# Changing a Minibinder Against an XRE Family Transcriptional Regulator

The target is an XRE family transcriptional regulator from Bacteria; the sequence shown may be one domain of it.

Target sequence: MFGDYFKELRKSKDVTQKQIADAIGKSTMLISGIETGKNGPFTEADLESVSEVLSLSEVEKKQLFIEAAKAKGTLPIHLLDYVIKHDEVFCLLEILAQRKLEGTSLTEIVRYAKEIE

Starting minibinder sequence: SSKEEMLSLVKELLSLVEPEYADKEFENLRDDVEMDPGYSPKDMLQYVIEFMEEYRPEYASELEEAKEKAETDQEYINIVRDLVNLLQ

Modelled complex:
Amino acid sequence: MFGDYFKELRKSKDVTQKQIADAIGKSTMLISGIETGKNGPFTEADLESVSEVLSLSEVEKKQLFIEAAKAKGTLPIHLLDYVIKHDEVFCLLEILAQRKLEGTSLTEIVRYAKEIE
Amino acid sequence: SSKEEMLSLVKELLSLVEPEYADKEFENLRDDVEMDPGYSPKDMLQYVIEFMEEYRPEYASELEEAKEKAETDQEYINIVRDLVNLLQ
Repeated sequence: MFGDYFKELRKSKDVTQKQIADAIGKSTMLISGIETGKNGPFTEADLESVSEVLSLSEVEKKQLFIEAAKAKGTLPIHLLDYVIKHDEVFCLLEILAQRKLEGTSLTEIVRYAKEIE
Repeated sequence: SSKEEMLSLVKELLSLVEPEYADKEFENLRDDVEMDPGYSPKDMLQYVIEFMEEYRPEYASELEEAKEKAETDQEYINIVRDLVNLLQ
């Protein structure tokens, strides 16, 4: 799952596995194992370096971090830190989950969150 | 060609050592070689060394020593051929 996403992202930038491995100081086997699903996703430290090698936009980088965290069953570290520090966010997440809000309902909530002063 | 011969040998090696992942690993290597015209038999030997470091580390030092002594594409290919023959 993450491996397929990453392979397609890497290929869309015309970057070889060897080029990533060389640039981040890791073996090609690490990259290959991640893409085949033999290994779990990159660490966040490696994801920073990978994002630079791939010249990712901010949006692409955020998505890459999210996809890696989802494959590990968690959140990106900075989001996890934010969530733990704010009881209100736990309350919000519980309401969203209990109501099973999906799709456009979540999109409207995101839109509202962007508008709050 | 030298690249095609080396790719064939590496495919055989992957199947001997780690048959579960051999097809996917080979597909990835082939794609890199096709994308990068400068991908040489020496680079493919380095890939083999990294692969053996993970799966059969007892071979890795000898392969690295052989690579350091080699100077030609044919010598790099021969190192992998000898390894395939040894493991059969």

Every structure here, and every verdict on binding, comes from a computer model's prediction and not from a laboratory measurement.

## D43Y

The starting design is the first parent. Its D43 sits in helix 3 of the binder, and this mutation swaps the small acid for a large aromatic residue. Does the D43Y variant represent an improvement in binding to the target?

No, a regression is predicted, and the parent stays as it is. In the parent, D43 lies against the target's K18, a positively charged residue. With tyrosine there, the model does not settle on a placement for the side chain, so its new contacts cannot be read. A likely reason for the loss is charge: aspartate suits a lysine neighbor, and tyrosine gives that negative charge up.

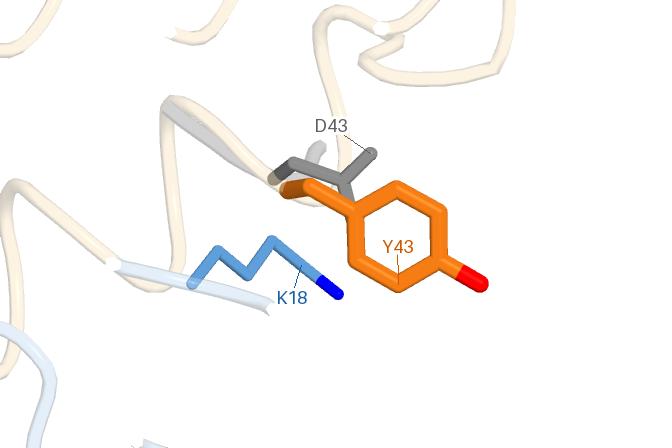
Close-up of D43Y, with the old side chain in gray, the new one in orange and the target's K18 in blue. Throughout, dashed lines are the polar contacts of just the one model drawn; the text follows the consensus of the predictions, so the two can differ.

## Y39L and Y55I

Two binder tyrosines become aliphatic residues together: Y39, in a loop, and Y55, in helix 3. Do Y39L and Y55I cost us anything in binding to the target?

No cost is predicted; binding holds at about the parent's level, and the parent is kept. L39 still rests against the target's K18, as Y39 did. I55 loses the hydrogen bond that Y55 made to the target's K38 and keeps only a marginal contact there. Elsewhere, the binder's E18 and E27 gain salt bridges to the target's K38 and K7, while E25 loses its hydrogen bond to S32 and Y47 its contact with M29. These gains and losses may roughly cancel, though the pair cannot show what either mutation does alone.

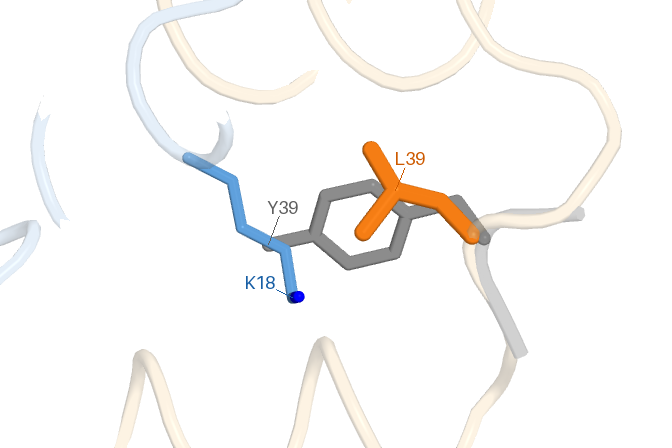
Close-up of Y39L, with the target's K18.

## Y21R and N28G

Both mutations fall in helix 2 of the binder. One replaces an aromatic residue with a positively charged one, and the other strips a polar side chain down to glycine. What do Y21R and N28G do to the strength of the complex?

They are predicted to strengthen it, and the double mutant becomes the new parent. Y21 lay against the target's K38; R21 keeps that contact and adds a hydrogen bond to T36. N28 had a hydrogen bond to the target's K7 and touched Q17, and G28 keeps only a faint contact with Q17. Meanwhile the binder's E27 forms a salt bridge with K7. That new pairing of opposite charges may make up for the lost hydrogen bond, but the two mutations came together, so neither can be given the credit.

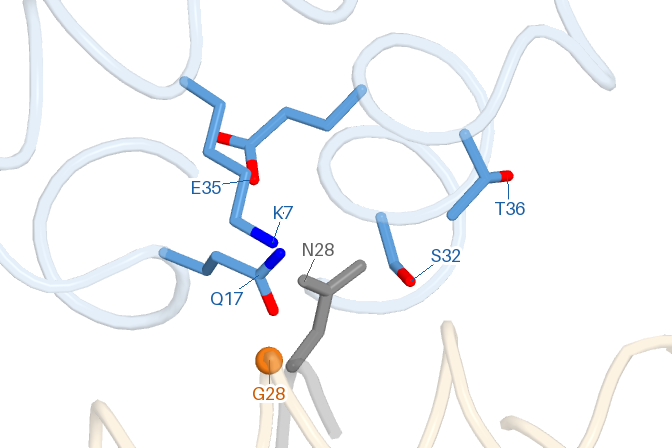
Close-up of N28G, with the target's K7, Q17, S32, E35 and T36.

## P41V

P41 is in helix 3 of the binder and has no steady contact with the target. The mutation replaces proline with another modest hydrophobic residue, valine. Does the P41V variant represent an improvement in binding to the target?

Yes, an improvement is predicted, and P41V is carried forward. V41 does not touch the target either, so any benefit has to be indirect. Two other helix 3 residues of the binder do gain contacts: Y47 reaches the target's T28, and E50 forms a hydrogen bond to the same residue. Proline restricts the backbone in a way valine does not, so a small adjustment of the helix is possible, but the contacts do not establish it.

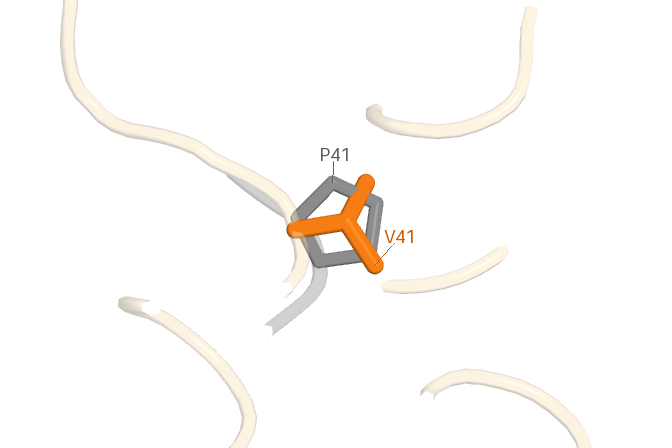
Close-up of P41V, where no target residue is close enough to be drawn.

## R21Q and D36G

Here the binder's R21, in helix 2, becomes a neutral polar residue, and D36, in a loop, becomes glycine. Do R21Q and D36G cost us anything in binding to the target?

Yes, a large loss of binding is predicted, and the parent stays. Before the change, R21 made a hydrogen bond to the target's T36 and lay along K38, while D36 had only slight contact with T16 and Q19. Afterwards the model gives no reliable placement for either new residue. Glutamine is shorter than arginine and glycine has no side chain at all, so lost contact is a reasonable guess. Which of the two mutations does the damage remains open.

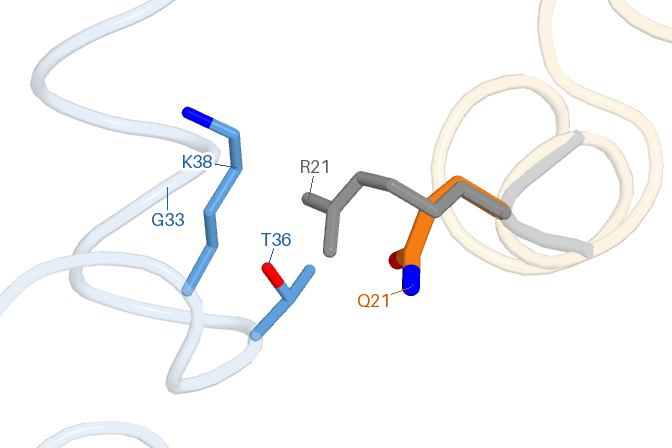
Close-up of R21Q laid onto the parent's pose, with the target's G33, T36 and K38.

## E25R

E25 is in helix 2 of the binder, facing the target's S32. This mutation reverses its charge, from negative to positive. What does E25R do to the strength of the complex?

It strengthens it, according to the prediction, and E25R joins the parent. The hydrogen bond to the target's S32 survives, now made by R25. Two others disappear: the one from the binder's R21 to T36 and the one from E50 to T28. On contacts alone this looks like a net loss, so they do not explain the gain.

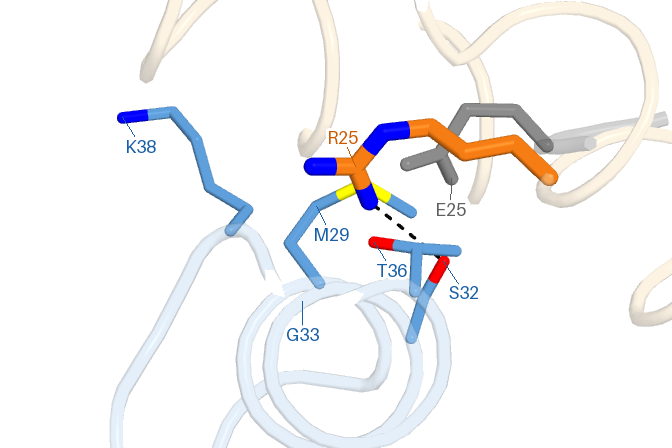
Close-up of E25R, with the target's M29, S32, G33, T36 and K38.

## D31F

The binder's D31 is in helix 2, where it forms a salt bridge with the target's K11. The mutation puts a large, uncharged aromatic ring in its place. Does the D31F variant represent an improvement in binding to the target?

No, it is a predicted regression, and the parent is unchanged. F31 still lies against K11 but can no longer pair with its charge. The binder's K24 and E27 pick up salt bridges to the target's D4 and K11, yet M35 loses V15 and T16, and D43 loses K18. The likely lesson is that a hydrophobic ring is a poor substitute for an acid beside this lysine.

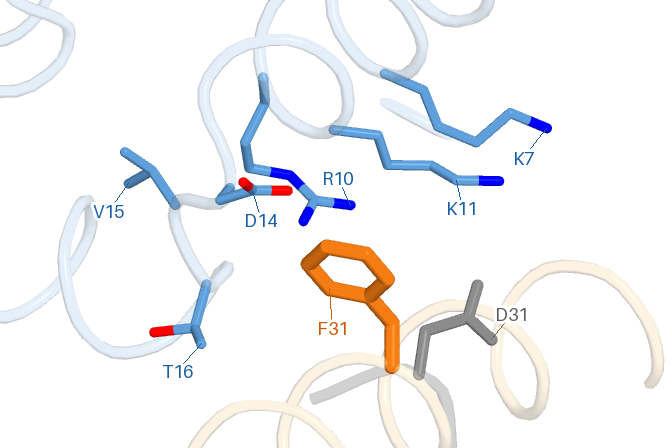
Close-up of D31F, with the target's K7, R10, K11, D14, V15 and T16.

## E54A

E54 is in helix 3 of the binder. In the starting design it formed a salt bridge with the target's K38, but in the current parent it makes only slight contact with K38 and M29. Alanine removes the charge and most of the side chain. Does E54A cost us anything in binding to the target?

No cost is predicted; binding holds, and the parent is kept. A54 has no steady contact with the target, and the binder's R21 now sits close to K38, a neighbor of like charge. Since E54 was contributing little in this parent, its removal probably had little to take away.

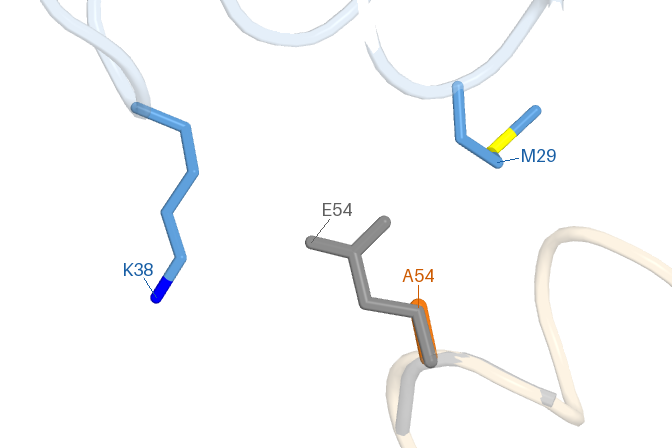
Close-up of E54A, with the target's M29 and K38.

## E75D

E75 lies in helix 5 of the binder, with no steady contact with the target. The mutation keeps the negative charge and shortens the side chain. What does E75D do to the strength of the complex?

Nothing notable is predicted, and the parent stays. D75 has no steady contact with the target either. A conservative swap away from the interface would be expected to have little effect.

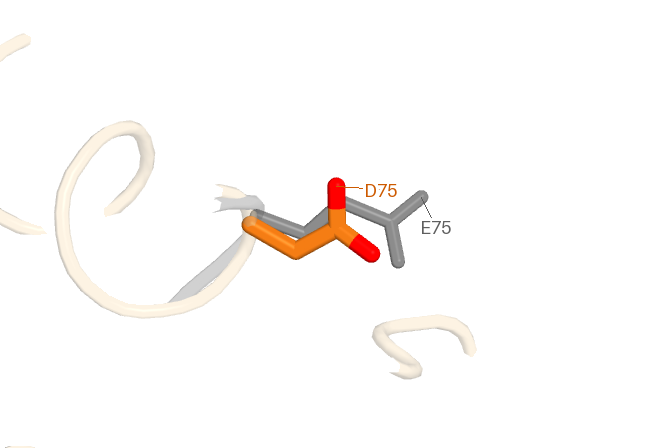
Close-up of E75D, where no target residue is close enough to be drawn.

## D32S

D32, in helix 2, is one of the binder's busiest residues. It touches the target's T16 and Q17, and its side chain makes hydrogen bonds to the backbone of Q17 and K18. Serine is smaller and uncharged, though still polar. Does the D32S variant represent an improvement in binding to the target?

No, a severe regression is predicted, and the parent remains. The model finds no dependable position for S32, so which contacts survive is uncertain. Serine can still form hydrogen bonds, which suggests that polarity alone is not enough here and that the acid's charge, its size or both matter.

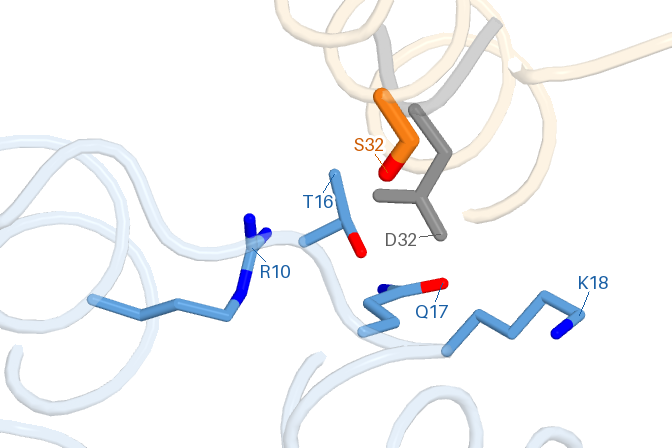
Close-up of D32S, with the target's R10, T16, Q17 and K18.

## D31E

This mutation returns to D31 in helix 2 of the binder, the partner of the target's K11. Glutamate keeps the negative charge on a slightly longer side chain. Does D31E cost us anything in binding to the target?

No cost is predicted; binding stays about level, and the parent is retained. E31 keeps the salt bridge to K11 and adds one to K7. The extra pairing brings no visible benefit. Set beside D31F, the result suggests that the negative charge matters more at this position than the exact length of the side chain.

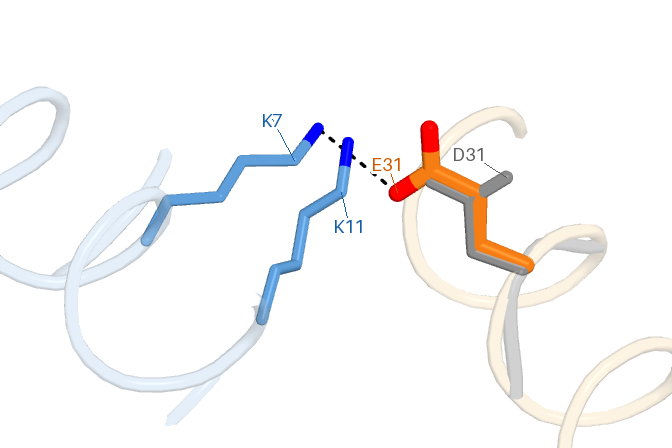
Close-up of D31E, with the target's K7 and K11.

## G28T and E50Y

The binder's G28, in helix 2, gains a small polar side chain, while E50, in helix 3, exchanges its acid for an aromatic ring. What do G28T and E50Y do to the strength of the complex?

They are predicted to weaken it, so the parent stays. The binder's new T28 makes a hydrogen bond to the target's K7 and touches Q17, much as N28 once did. Y50 still lies against the target's S27 but loses E50's hydrogen bond to the backbone of the target's own T28. Elsewhere, K24 loses T36, and D32 loses both its contact with Q17 and its hydrogen bond to the backbone of K18. The losses around E50 and D32 may outweigh what the binder's T28 gains, but the two mutations are not separated.

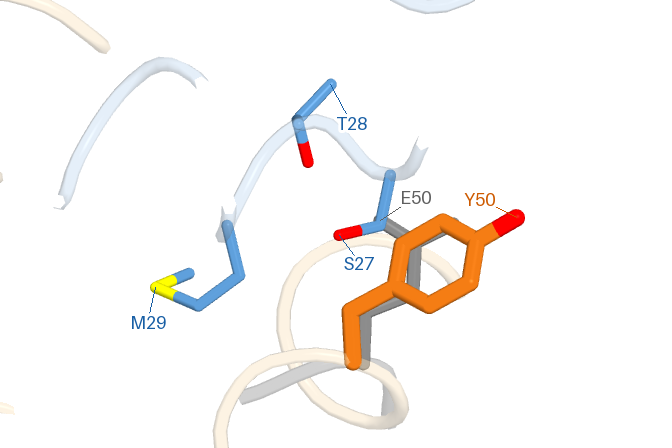
Close-up of E50Y, with the target's S27, T28 and M29.

## D43F and F51Y

Both positions are in helix 3 of the binder. D43 lies against the target's K18 and F51 against M29. One mutation replaces an acid with a hydrophobic ring; the other adds a hydroxyl group to an existing ring. Does the D43F and F51Y variant represent an improvement in binding to the target?

No, it is a large predicted regression, and the parent is kept. Neither new side chain receives a trustworthy placement. D43Y also fared worse by itself, so losing the acid near K18 is a plausible part of the problem. How much F51Y adds cannot be told from this pair.

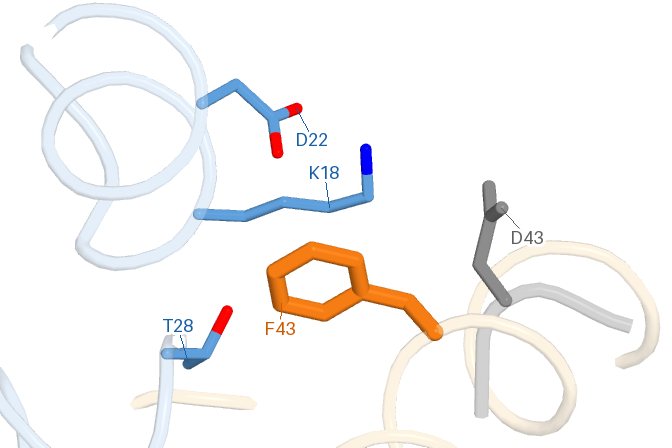
Close-up of D43F laid onto the parent's pose, with the target's K18, D22 and T28.

## R21Y

The binder's R21, in helix 2, lies against the target's K38. This mutation restores the tyrosine of the starting design, now in a parent that also carries R25. Does R21Y cost us anything in binding to the target?

No, it is predicted to gain binding, and it becomes part of the new parent. Y21 keeps the contact with K38. The binder's E18 gains a salt bridge with that same lysine, and E27 gains contact with K7. One plausible reason is that tyrosine can lie against K38 without placing a second positive charge beside it.

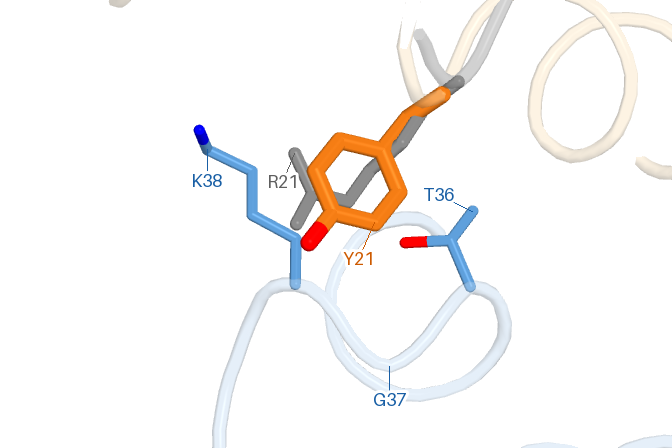
Close-up of R21Y, with the target's T36, G37 and K38.

## K24A

K24 is in helix 2 of the binder, against the target's T36. Alanine removes its charge and most of its length. What does K24A do to the strength of the complex?

Nothing notable, by prediction, and the parent does not change. A24 still touches T36, although the binder's E27 loses its contact with K7. The long, charged side chain of lysine therefore seems dispensable here.

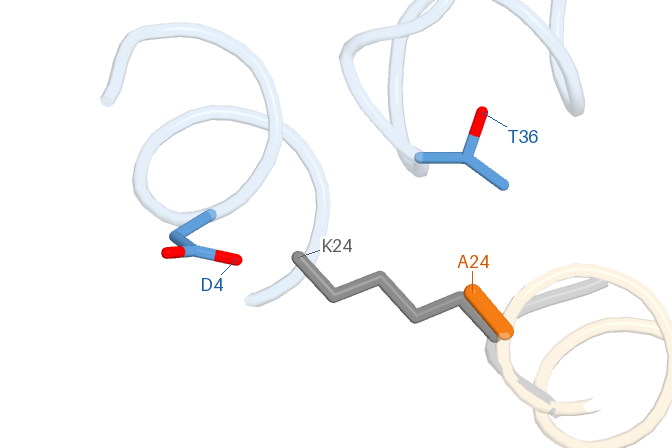
Close-up of K24A, with the target's D4 and T36.

## Y21D and R25L

Two helix 2 residues of the binder change together. Y21, against the target's K38, becomes an acid, and R25, hydrogen-bonded to S32, becomes a hydrophobic residue. Does the Y21D and R25L variant represent an improvement in binding to the target?

No, a regression is predicted, and the parent stands. D21 does form a salt bridge with K38, but L25 loses the hydrogen bond and has only weak contact with S32 and M29. The binder's M35 and E50 gain contacts, while K24 loses T36, E27 loses K7 and D32 loses a salt bridge with R10. A new salt bridge evidently does not guarantee a better interface. Leucine's inability to replace the polar contact with S32 may contribute, but the pair leaves the blame shared.

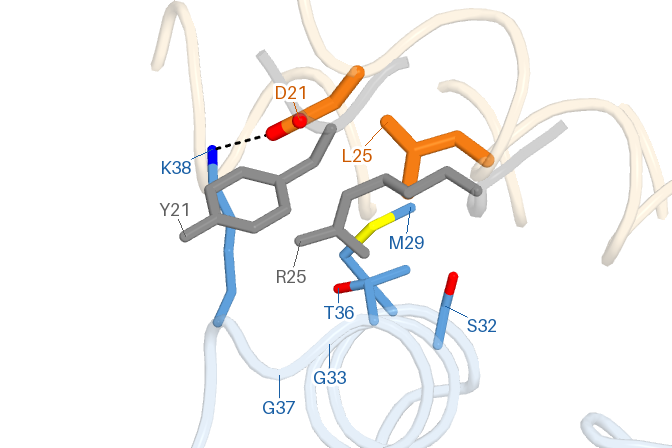
Close-up of Y21D and R25L, with the target's M29, S32, G33, T36, G37 and K38.

## The best design

The best design is the parent that emerged from R21Y. It differs from the starting design by E25R, N28G and P41V, with tyrosine back at position 21, and it is predicted to bind far better than the start.

Final minibinder sequence: SSKEEMLSLVKELLSLVEPEYADKRFEGLRDDVEMDPGYSVKDMLQYVIEFMEEYRPEYASELEEAKEKAETDQEYINIVRDLVNLLQ

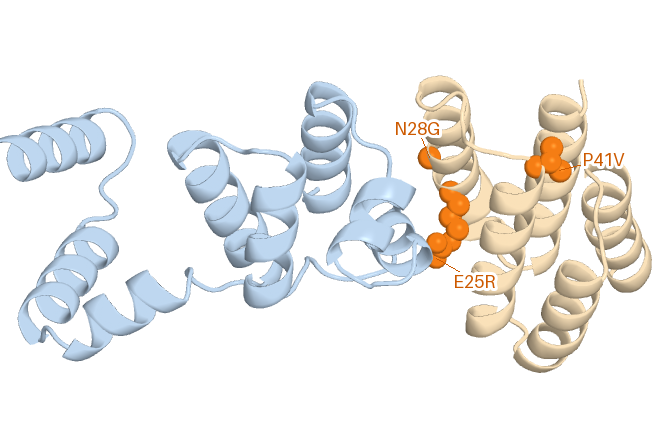
The whole final complex, with the target in pale blue, the binder in pale orange and the side chains that differ from the start as orange spheres.

## What this target wants from a binder

The target presents a largely positive surface, with K7, R10, K11, K18 and K38 all in play, and the predictions favor well-placed acids on the binder. Position 31 needs a negative charge near K11: aspartate and glutamate serve about equally, and phenylalanine does worse. Position 32 should stay aspartate, since serine is predicted to be very costly. Position 43 also favors aspartate beside K18; both aromatic replacements fare worse, though one was tried alongside F51Y. Glutamate at 50 looks worth keeping for its hydrogen bond to the backbone of T28, but its replacement was tested only together with G28T.

Not every charge matters equally. Losing E54 or K24 costs nothing noticeable, and adding a salt bridge is no assurance of a gain.

Beside K38, position 21 favors tyrosine over arginine once arginine occupies position 25. Glutamine and aspartate at 21 appear only in weaker pairs, so the case against them is less certain. Arginine at 25 is favored over glutamate, and a polar side chain that can reach S32 seems sensible there. In helix 3, Y47 and F51 supply aromatic contact with M29, but no mutation tests either one alone.

Glycine at 28 belongs to a favorable pair and threonine to an unfavorable one, so its own contribution is unsettled. Valine at 41 helps without touching the target, a reminder that positions outside the interface can matter too. Above all, the predictions advise against trading the acids at 31, 32 and 43 for uncharged residues.